Tuning an antibody Fv against a lipocalin-like protein

The starting design is an antibody Fv that sits on its target, a lipocalin-like domain-containing protein from Tenacibaculum, mainly through its long CDR-H3 loop. Structures and binding changes are all computed predictions, with nothing measured in the lab.

Target sequence: MKRVIILLFLMLGTTSLSYSQELKTLVSGKWFVDSMKIGDEKFEFSDGKNWLELSPDGRYQVMMSNKEESGTWKLIAGAKELEFDNESFEENLKIEKITETMLLVSARNKETIYTMWLKK

Starting design: VH: QVHLVQSGAEVKEPGSSVTVSCKASGGTLSNYVISWVRQAPGQGLEWMGGIDPDSGTTTSAQRFQGRVTFTADESTTTVYMDLSSLRSDDTAVYYCARSLTFTLLKSGREHFDVFLSWGQGTLVTVSS VL: EIVMTQSPATLSLSSGERATLSCRASRSIDDRVAWYQQKPGQAPRLLIYDASVRETGFSARFAGSGSGTEFTLTISSLQSEDSAIYYCQQYYDTPSLTFGQGTKVEIK

Here is the predicted structure of the unmutated complex.
Amino acid sequence: MKRVIILLFLMLGTTSLSYSQELKTLVSGKWFVDSMKIGDEKFEFSDGKNWLELSPDGRYQVMMSNKEESGTWKLIAGAKELEFDNESFEENLKIEKITETMLLVSARNKETIYTMWLKK
Amino acid sequence: QVHLVQSGAEVKEPGSSVTVSCKASGGTLSNYVISWVRQAPGQGLEWMGGIDPDSGTTTSAQRFQGRVTFTADESTTTVYMDLSSLRSDDTAVYYCARSLTFTLLKSGREHFDVFLSWGQGTLVTVSS
Amino acid sequence: EIVMTQSPATLSLSSGERATLSCRASRSIDDRVAWYQQKPGQAPRLLIYDASVRETGFSARFAGSGSGTEFTLTISSLQSEDSAIYYCQQYYDTPSLTFGQGTKVEIK
């Protein structure tokens, strides 16, 4: 009786943690910008010079346009958003699609939607 | 797709001024710097400066400072280049061109100063 | 200001030959080089950006390479429609943008 109850609590707890942890595991790593869409214009940046590194311990580094910045990040799993503690990004990055090898994020600034395709 | 259409050719006297317009159609100016590049007959390309219509910020190449002014009218999606104190060596085709600007990082506006598309050109002839 | 030097001034080749155009920067500019094609009576047209990224609408016969101070545009099999003047441009030292003097490519 007690052993069954304990297993049930562990399974319920692991199910809730598993969703958030699985998303965080997919997002963590070093992502290289492949292309960007700014309004109606799409550009390729697949030379490895623009990247976002999301460490599992909540630290990040970003290289964009020869500017390197760092700080801490949070995953807002319910909203599928990446939040950054410093002023590196104007808006939270919305996760539009993610696989083990591809990350598609977007942000809005005023009238303009920015979309980034990143690869591991 | 943003398309740039320039005003027509002009014949000017030395010492006068010229205004060349550049109208963007098929979009807004909010993500573009509009730059001006001129080409004298048989010569290469010379960057003159430009304007970010969203901020109103202008830049000018040092050799044109004091003679060139850039303005924008967001309501008509039109940018203007005014060149004063014209000389015969100002005879050239004047192009407007757009480059990308955007605000992704809080540290400031990002610039991608590659000329993505060009107007058709405006011939300005300064007679003797 | 960063000076961009192109060579040769004129490149005369037969159809089907490989054209090699050089652009040298007066100091290191990473990969911040664009190439433009200008045909007679026309505005320049963006061909390559970031030294090697080819713009949509240009054949894979066009290839850009280089970094630092040395940059190359190659046309692998020259066609008659490739007759034009080609300009390199740096955008490393913004807002001070500069162009090379151009290389004229012509078919014999």
């Amino acid at each position: 009786m007690k052993r069954v109850i304990i297993l049930l609590f562990l399974m319920l707890g692991t199910t809730s943690l598993s969703y958030s942890q699985e998303l965080k595991t997919l997002v963590s790593g070093k992502w290289f910008v492949d292309s960007m869409k700014i309004g109606d214009e799409k550009f390729e940046f697949s030379d490895g010079k623009n990247w976002l590194e999301l460490s599992p311990d909540g630290r990040y580094q970003v290289m964009m346009s020869n500017k390197e910045e760092s700080g801490t990040w949070k995953l807002i799993a319910g909203a599928k958003e990446l939040e950054f503690d410093n002023e590196s990004f104007e808006e939270n990055l919305k996760i539009e699609k993610i696989t083990e090898t591809m990350l598609l994020v977007s942000a809005r600034n005023k009238e303009t939607i920015y979309t980034m395709w990143l690869k591991k | 797709q943003v398309h740039l259409v320039q005003s027509g050719a002009e014949v000017k006297e030395p010492g006068s001024s010229v205004t060349v317009s550049c109208k963007a159609s098929g979009g807004t100016l909010s993500n573009y710097v509009i730059s001006w590049v001129r080409q004298a007959p048989g010569q290469g390309l010379e960057w003159m400066g430009g304007i970010d219509p969203d901020s109103g910020t202008t830049t000018s190449a040092q050799r044109f400072q004091g003679r060139v002014t850039f303005t924008a009218d967001e309501s008509t999606t039109t940018v203007y280049m005014d060149l004063s104190s014209l000389r015969s060596d100002d005879t050239a085709v004047y192009y407007c061109a757009r480059s990308l600007t955007f605000t992704l990082l809080k540290s400031g506006r990002e610039h991608f100063d590659v000329f993505l598309s060009w107007g058709q050109g405006t011939l300005v002839t300064v007679s003797s | 200001e960063i000076v961009m030097t192109q060579s040769p001034a004129t490149l005369s080749l037969s159809s089907g030959e490989r054209a090699t155009l050089s652009c040298r920067a007066s100091r290191s500019i990473d990969d911040r080089v664009a190439w433009y094609q200008q045909k007679p009576g026309q505005a320049p047209r963006l061909l390559i950006y970031d030294a090697s990224v080819r713009e949509t609408g240009f054949s894979a016969r066009f290839a850009g390479s280089g970094s630092g101070t040395e940059f190359t545009l190659t046309i692998s099999s020259l066609q008659s429609e490739d007759s034009a003047i080609y300009y390199c441009q740096q955008y490393y030292d913004t807002p001070s943008l500069t162009f090379g003097q151009g290389t004229k490519v012509e078919i014999k």

Numbering runs sequentially along each chain. Binder residues and swaps carry VH or VL, and unlabelled residues belong to the target.

CDR-H3 lays VH Leu100, Phe102, Leu104 and Leu105 across a hydrophobic surface that includes the target's Met36, Ile38, Phe43, Met64, Phe89 and Met116. Salt bridges surround it, including VH Arg98 to Glu41 and VL Asp30 to Lys49. Each step alters the template, meaning the best design so far.

What do VH K106R and VH E110T do in CDR-H3? Predicted affinity is about the same, and the template stays. VH Lys106 packs on Glu87, Phe89 and Glu90 and pairs backbones with Ser88, whereas the arginine hydrogen-bonds to Glu69 and Ser70 and forms a salt bridge with Asp85. The threonine gives up VH Glu110's salt bridge to Lys67 and only grazes its hydrogen-bond partner, Ser65. Gains and losses may cancel.

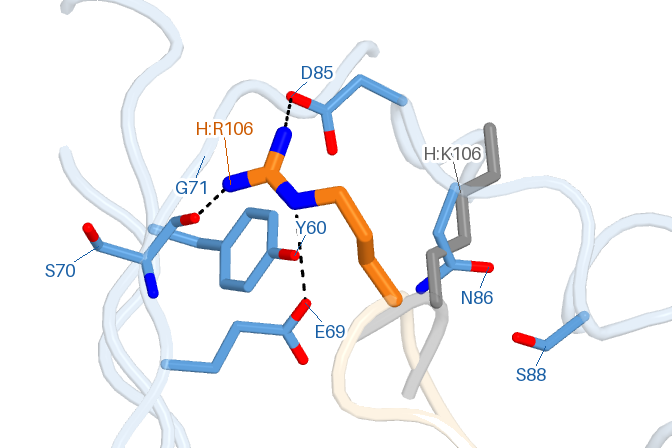
VH K106R near the target's Glu69, Ser70 and Asp85, with the old binder laid onto the new pose, the old side chain gray, the new one orange and target residues blue. Throughout, dashed lines are the polar contacts of just the one model drawn; a bond that most other predictions lack is treated as absent in the text.

What if VH K106R comes with VH L100E and VH L116K, also in CDR-H3? The predicted effect is neutral, so none is kept. This time the arginine holds the lysine's contacts and adds a salt bridge to Glu90. VH Glu100 and Lys116 still pack on Phe43, as the leucines do, but the glutamate brings like charge close to Glu41, which loses its bonds to VH Tyr32 and Arg98.

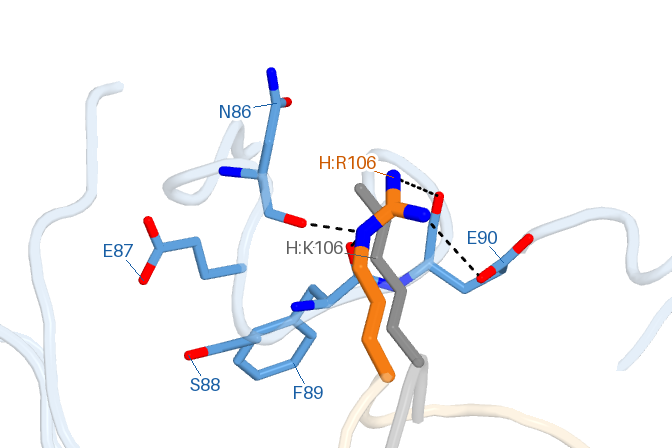
VH K106R beside the target's Glu87, Ser88, Phe89 and Glu90.

How do VH L100Y and VL R32H fare? They come out behind in the prediction and are dropped. VH Leu100 packs on Ile38 and Phe43, while VL Arg32 has no steady contact. The variant cannot be placed reliably, so crowding by the tyrosine is only a guess.

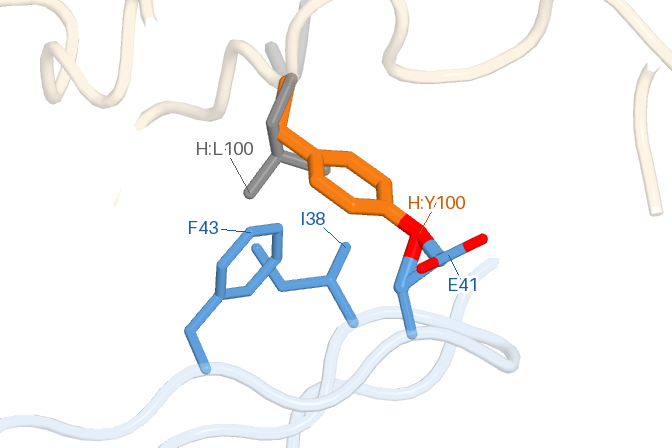
VH L100Y with the target's Ile38, Glu41 and Phe43.

What comes of VH F102P in CDR-H3 with VL D31S in CDR-L1? The pair is expected to enhance affinity and enters the template. The pose shifts, and the proline packs on Phe43 and Phe45 instead of the phenylalanine's Met36, Ile38 and Tyr114. VL Asp31 sits close to the like-charged Asp47, whereas the serine hydrogen-bonds to it. Relieving that repulsion plausibly helps, though neither swap is tested alone.

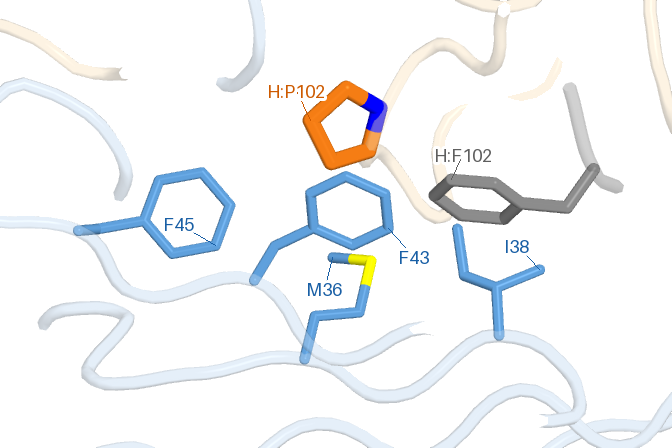
VH F102P among the target's Met36, Ile38, Phe43 and Phe45, with the old binder laid onto the new pose.

Does reversing the proline with VH P102F, alongside VH Y32I and VH L104I, matter? Predicted affinity hardly moves, and the template stands. The phenylalanine regains Met36 and Ile38, VH Ile104 trades the leucine's Met116 contact for Met64, and VH Ile32 loses only the tyrosine's faint touch on Glu41. This surface seems to accept more than one hydrophobic arrangement.

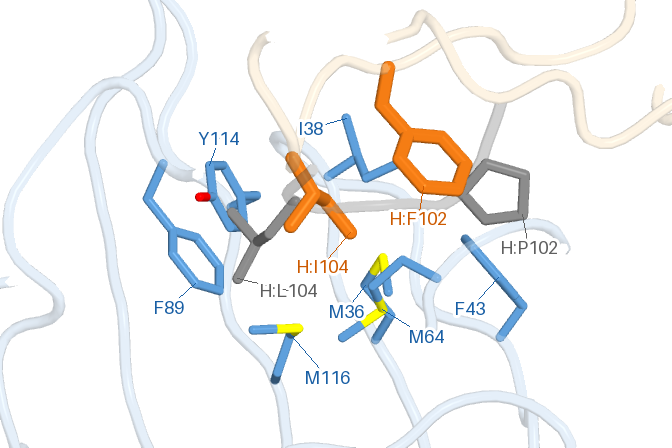
VH L104I and VH P102F against the target's Met36, Ile38, Phe43, Met64 and Phe89.

What about VH T28S in CDR-H1 and VL E55A in CDR-L2? The design comes out level in the prediction and is set aside. Neither position has a steady target contact before or after.

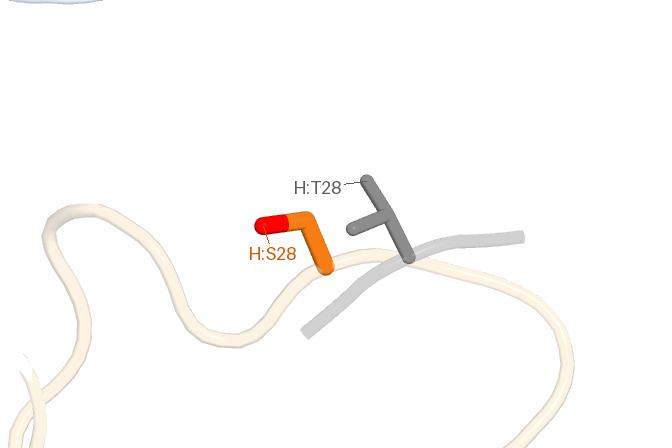
VH T28S, with no target residue close enough to draw.

What happens with VH L105W in CDR-H3? It is predicted to destabilize the complex severely and is rejected. The leucine nestles among Val62, Met64, Lys67, Ser88 and Phe89, but with tryptophan no dependable pose emerges. The indole ring is probably too large for that space.

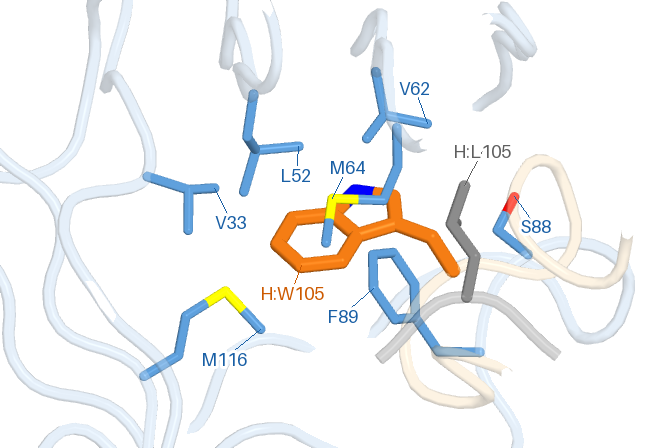
VH L105W with the target's Val62, Met64, Ser88 and Phe89.

And VH L104P, VH L105F and VL D30E together? Predicted affinity is far lower, so the template holds. VH Leu104 packs on Met36, Phe89, Tyr114 and Met116, its neighbor fills the space just described, and VL Asp30 pairs with Lys49. The new pose is too uncertain to read. Proline may distort the loop and phenylalanine may crowd its site, but the blame cannot be divided.

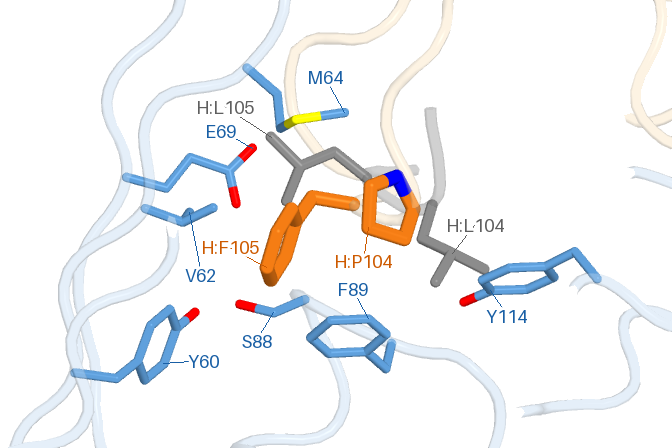
VH L105F and VH L104P near the target's Val62, Met64, Phe89 and Tyr114.

Where do VH T28S, VH P53F and VL Y49F lead? They come out ahead in the prediction and all join the template. The VH positions, in CDR-H1 and CDR-H2, make no steady contact either way. In the framework, VL Phe49 keeps the tyrosine's packing on Phe43 but loses its hydrogen bonds to the Lys42 and Glu44 backbone. Meanwhile VL Leu46 reaches Phe43, and VL Arg54 gains a backbone bond and a salt bridge with Glu44. Closer pairing with this target strand may explain the gain, though no swap is isolated.

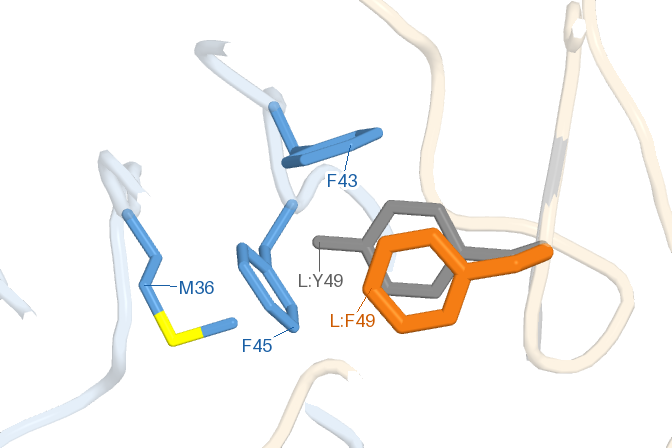
VL Y49F near the target's Met36, Phe43 and Phe45, with the old binder laid onto the new pose.

What does VL T56D do in CDR-L2? The predicted effect is strongly negative, and the threonine stays. It hydrogen-bonds to the Lys42 backbone and packs on Lys42, Phe43 and Glu44. Aspartate keeps the backbone pairing but loses Phe43 and puts negative charge beside Glu44, whose salt bridge with VL Arg54 disappears. Repulsion is a likely cause.

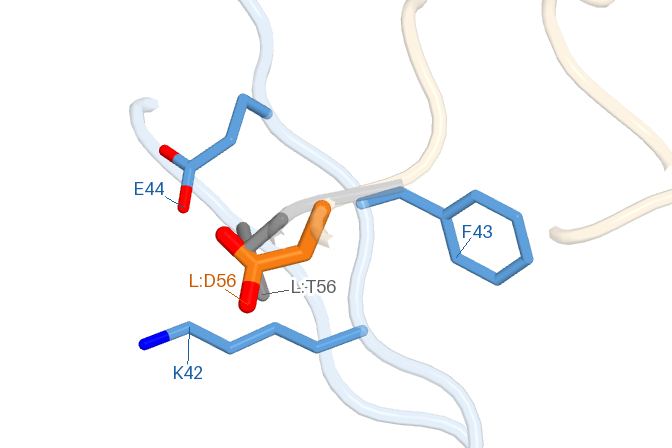
VL T56D beside the target's Lys42, Phe43 and Glu44.

How does VH D113G in CDR-H3 turn out? Predicted affinity is higher, and the glycine is carried forward. Neither residue has a steady target contact, and VH Leu116 actually loses its packing on Phe43, so contacts do not explain the result. Shedding negative charge near an acidic surface, or freeing the loop, might contribute.

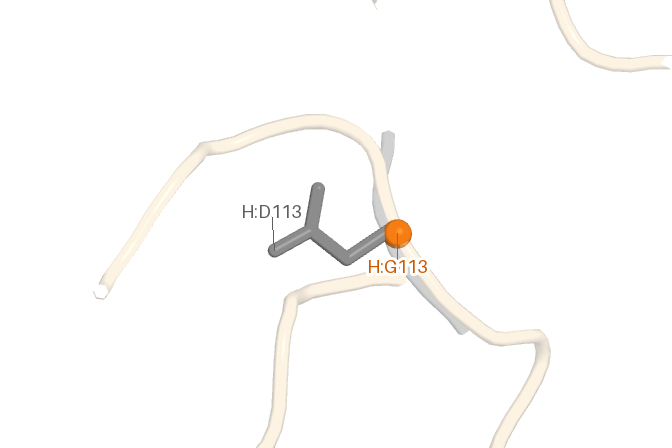
VH D113G, with no target residue near enough to appear.

What follows from VL F49R? It is expected to reduce affinity and is not kept. Arginine still packs on Phe43, and it adds a salt bridge to Glu41 and a hydrogen bond to the Lys42 backbone. However, the pose shifts, and VH Val2 and Arg98 both lose their bonds to Asp40. A new salt bridge apparently need not repay a rearranged interface.

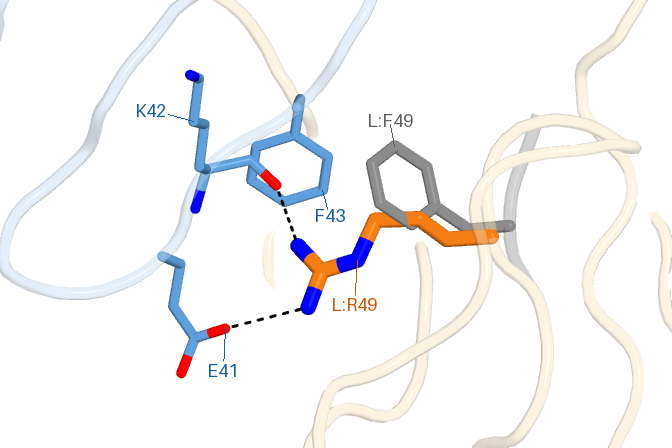
VL F49R with the target's Glu41, Lys42 and Phe43.

What is the effect of VH N31P in CDR-H1? The prediction is essentially unchanged, and so is the template. The asparagine hydrogen-bonds to Asn109 and Thr112, while proline only packs on Asn109 and Lys110. VH Ser30 picks up a bond to Thr112, perhaps compensating.

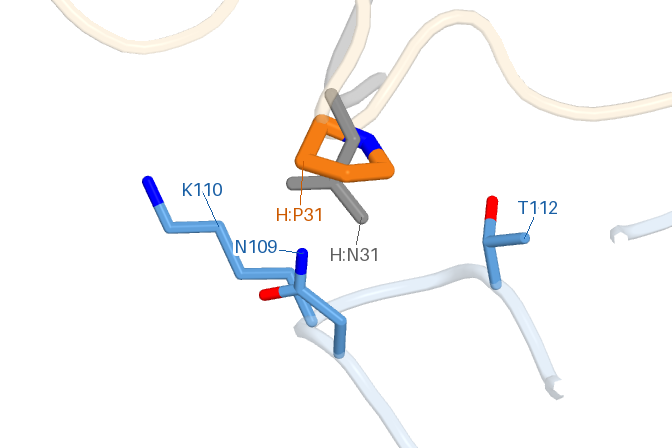
VH N31P next to the target's Asn109, Lys110 and Thr112.

How about VH N31S with VL E55G? The pair is predicted to stabilize the complex and is adopted. Serine replaces the asparagine's bonds with one to the Glu111 backbone, and VH Arg98 moves from Asp40 to Thr112. In this template VL Glu55 packs on Phe43 and lies near the like-charged Glu41, while glycine only brushes Lys42 and Phe43. Removing that charge may help, although alanine there made no difference in an earlier pair, when the position had no steady contact.

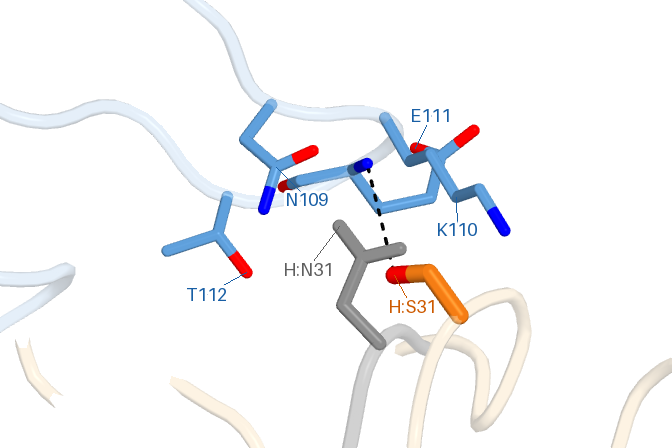
VH N31S by the target's Asn109, Lys110, Glu111 and Thr112.

What do VH L105G and VL T56I bring? They come out far behind in the prediction and are discarded. Isoleucine preserves the threonine's backbone pairing with Lys42 and its packing on Lys42 and Phe43. Glycine abandons the leucine's contacts with Val62, Met64 and Lys67 and scarcely reaches Ser88 and Phe89. The emptied space is the likelier culprit, though the swaps are not separated.

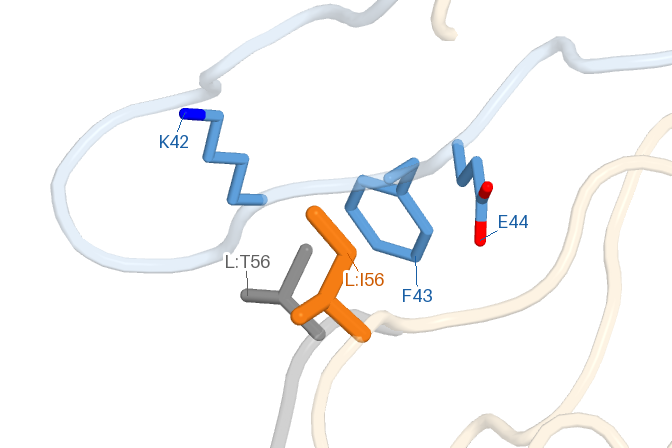
VL T56I alongside the target's Lys42, Phe43 and Glu44.

The best design overall carries VH T28S, N31S, P53F, F102P and D113G with VL D31S, Y49F and E55G. It comes out far ahead of the start in the prediction, with a confidently modelled interface.

Final design: VH: QVHLVQSGAEVKEPGSSVTVSCKASGGSLSSYVISWVRQAPGQGLEWMGGIDFDSGTTTSAQRFQGRVTFTADESTTTVYMDLSSLRSDDTAVYYCARSLTPTLLKSGREHFGVFLSWGQGTLVTVSS VL: EIVMTQSPATLSLSSGERATLSCRASRSIDSRVAWYQQKPGQAPRLLIFDASVRGTGFSARFAGSGSGTEFTLTISSLQSEDSAIYYCQQYYDTPSLTFGQGTKVEIK

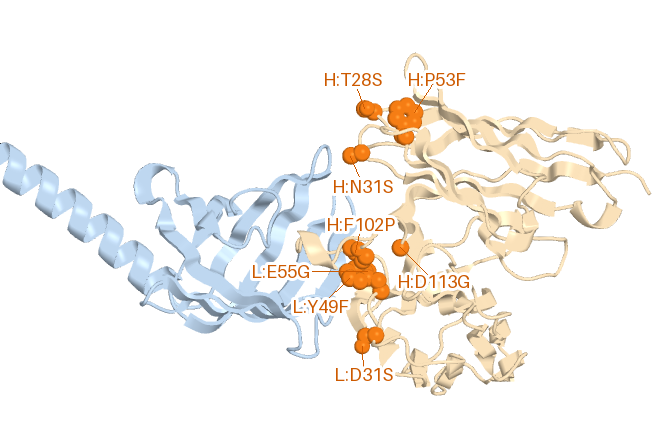
The whole final complex, with the target pale blue, the binder pale orange and side chains that differ from the start as orange spheres.

What does this target want from a binder? The predictions favor aliphatic CDR-H3 side chains on its hydrophobic surface: VH Leu100 on Ile38, VH Leu104 on Phe89, Tyr114 and Met116, and especially VH Leu105 among Val62, Met64 and Phe89. Every design with a ring or glycine at VH 105 falls far behind in predicted affinity.

They also favor a second grip along Lys42 to Glu44, with VL Leu46, Phe49 and Val53 packing on Phe43, and VL Arg54 and an uncharged VL Thr56 pairing with the target backbone. Around the rim, basic VL Arg54, VH Lys106 and VH Arg109 meet Glu44, Glu87 and Glu90. The predictions argue against arginine at VL 49 and against acidic side chains facing the target's own, most clearly at VL 56 and more tentatively at VL 31 and VL 55.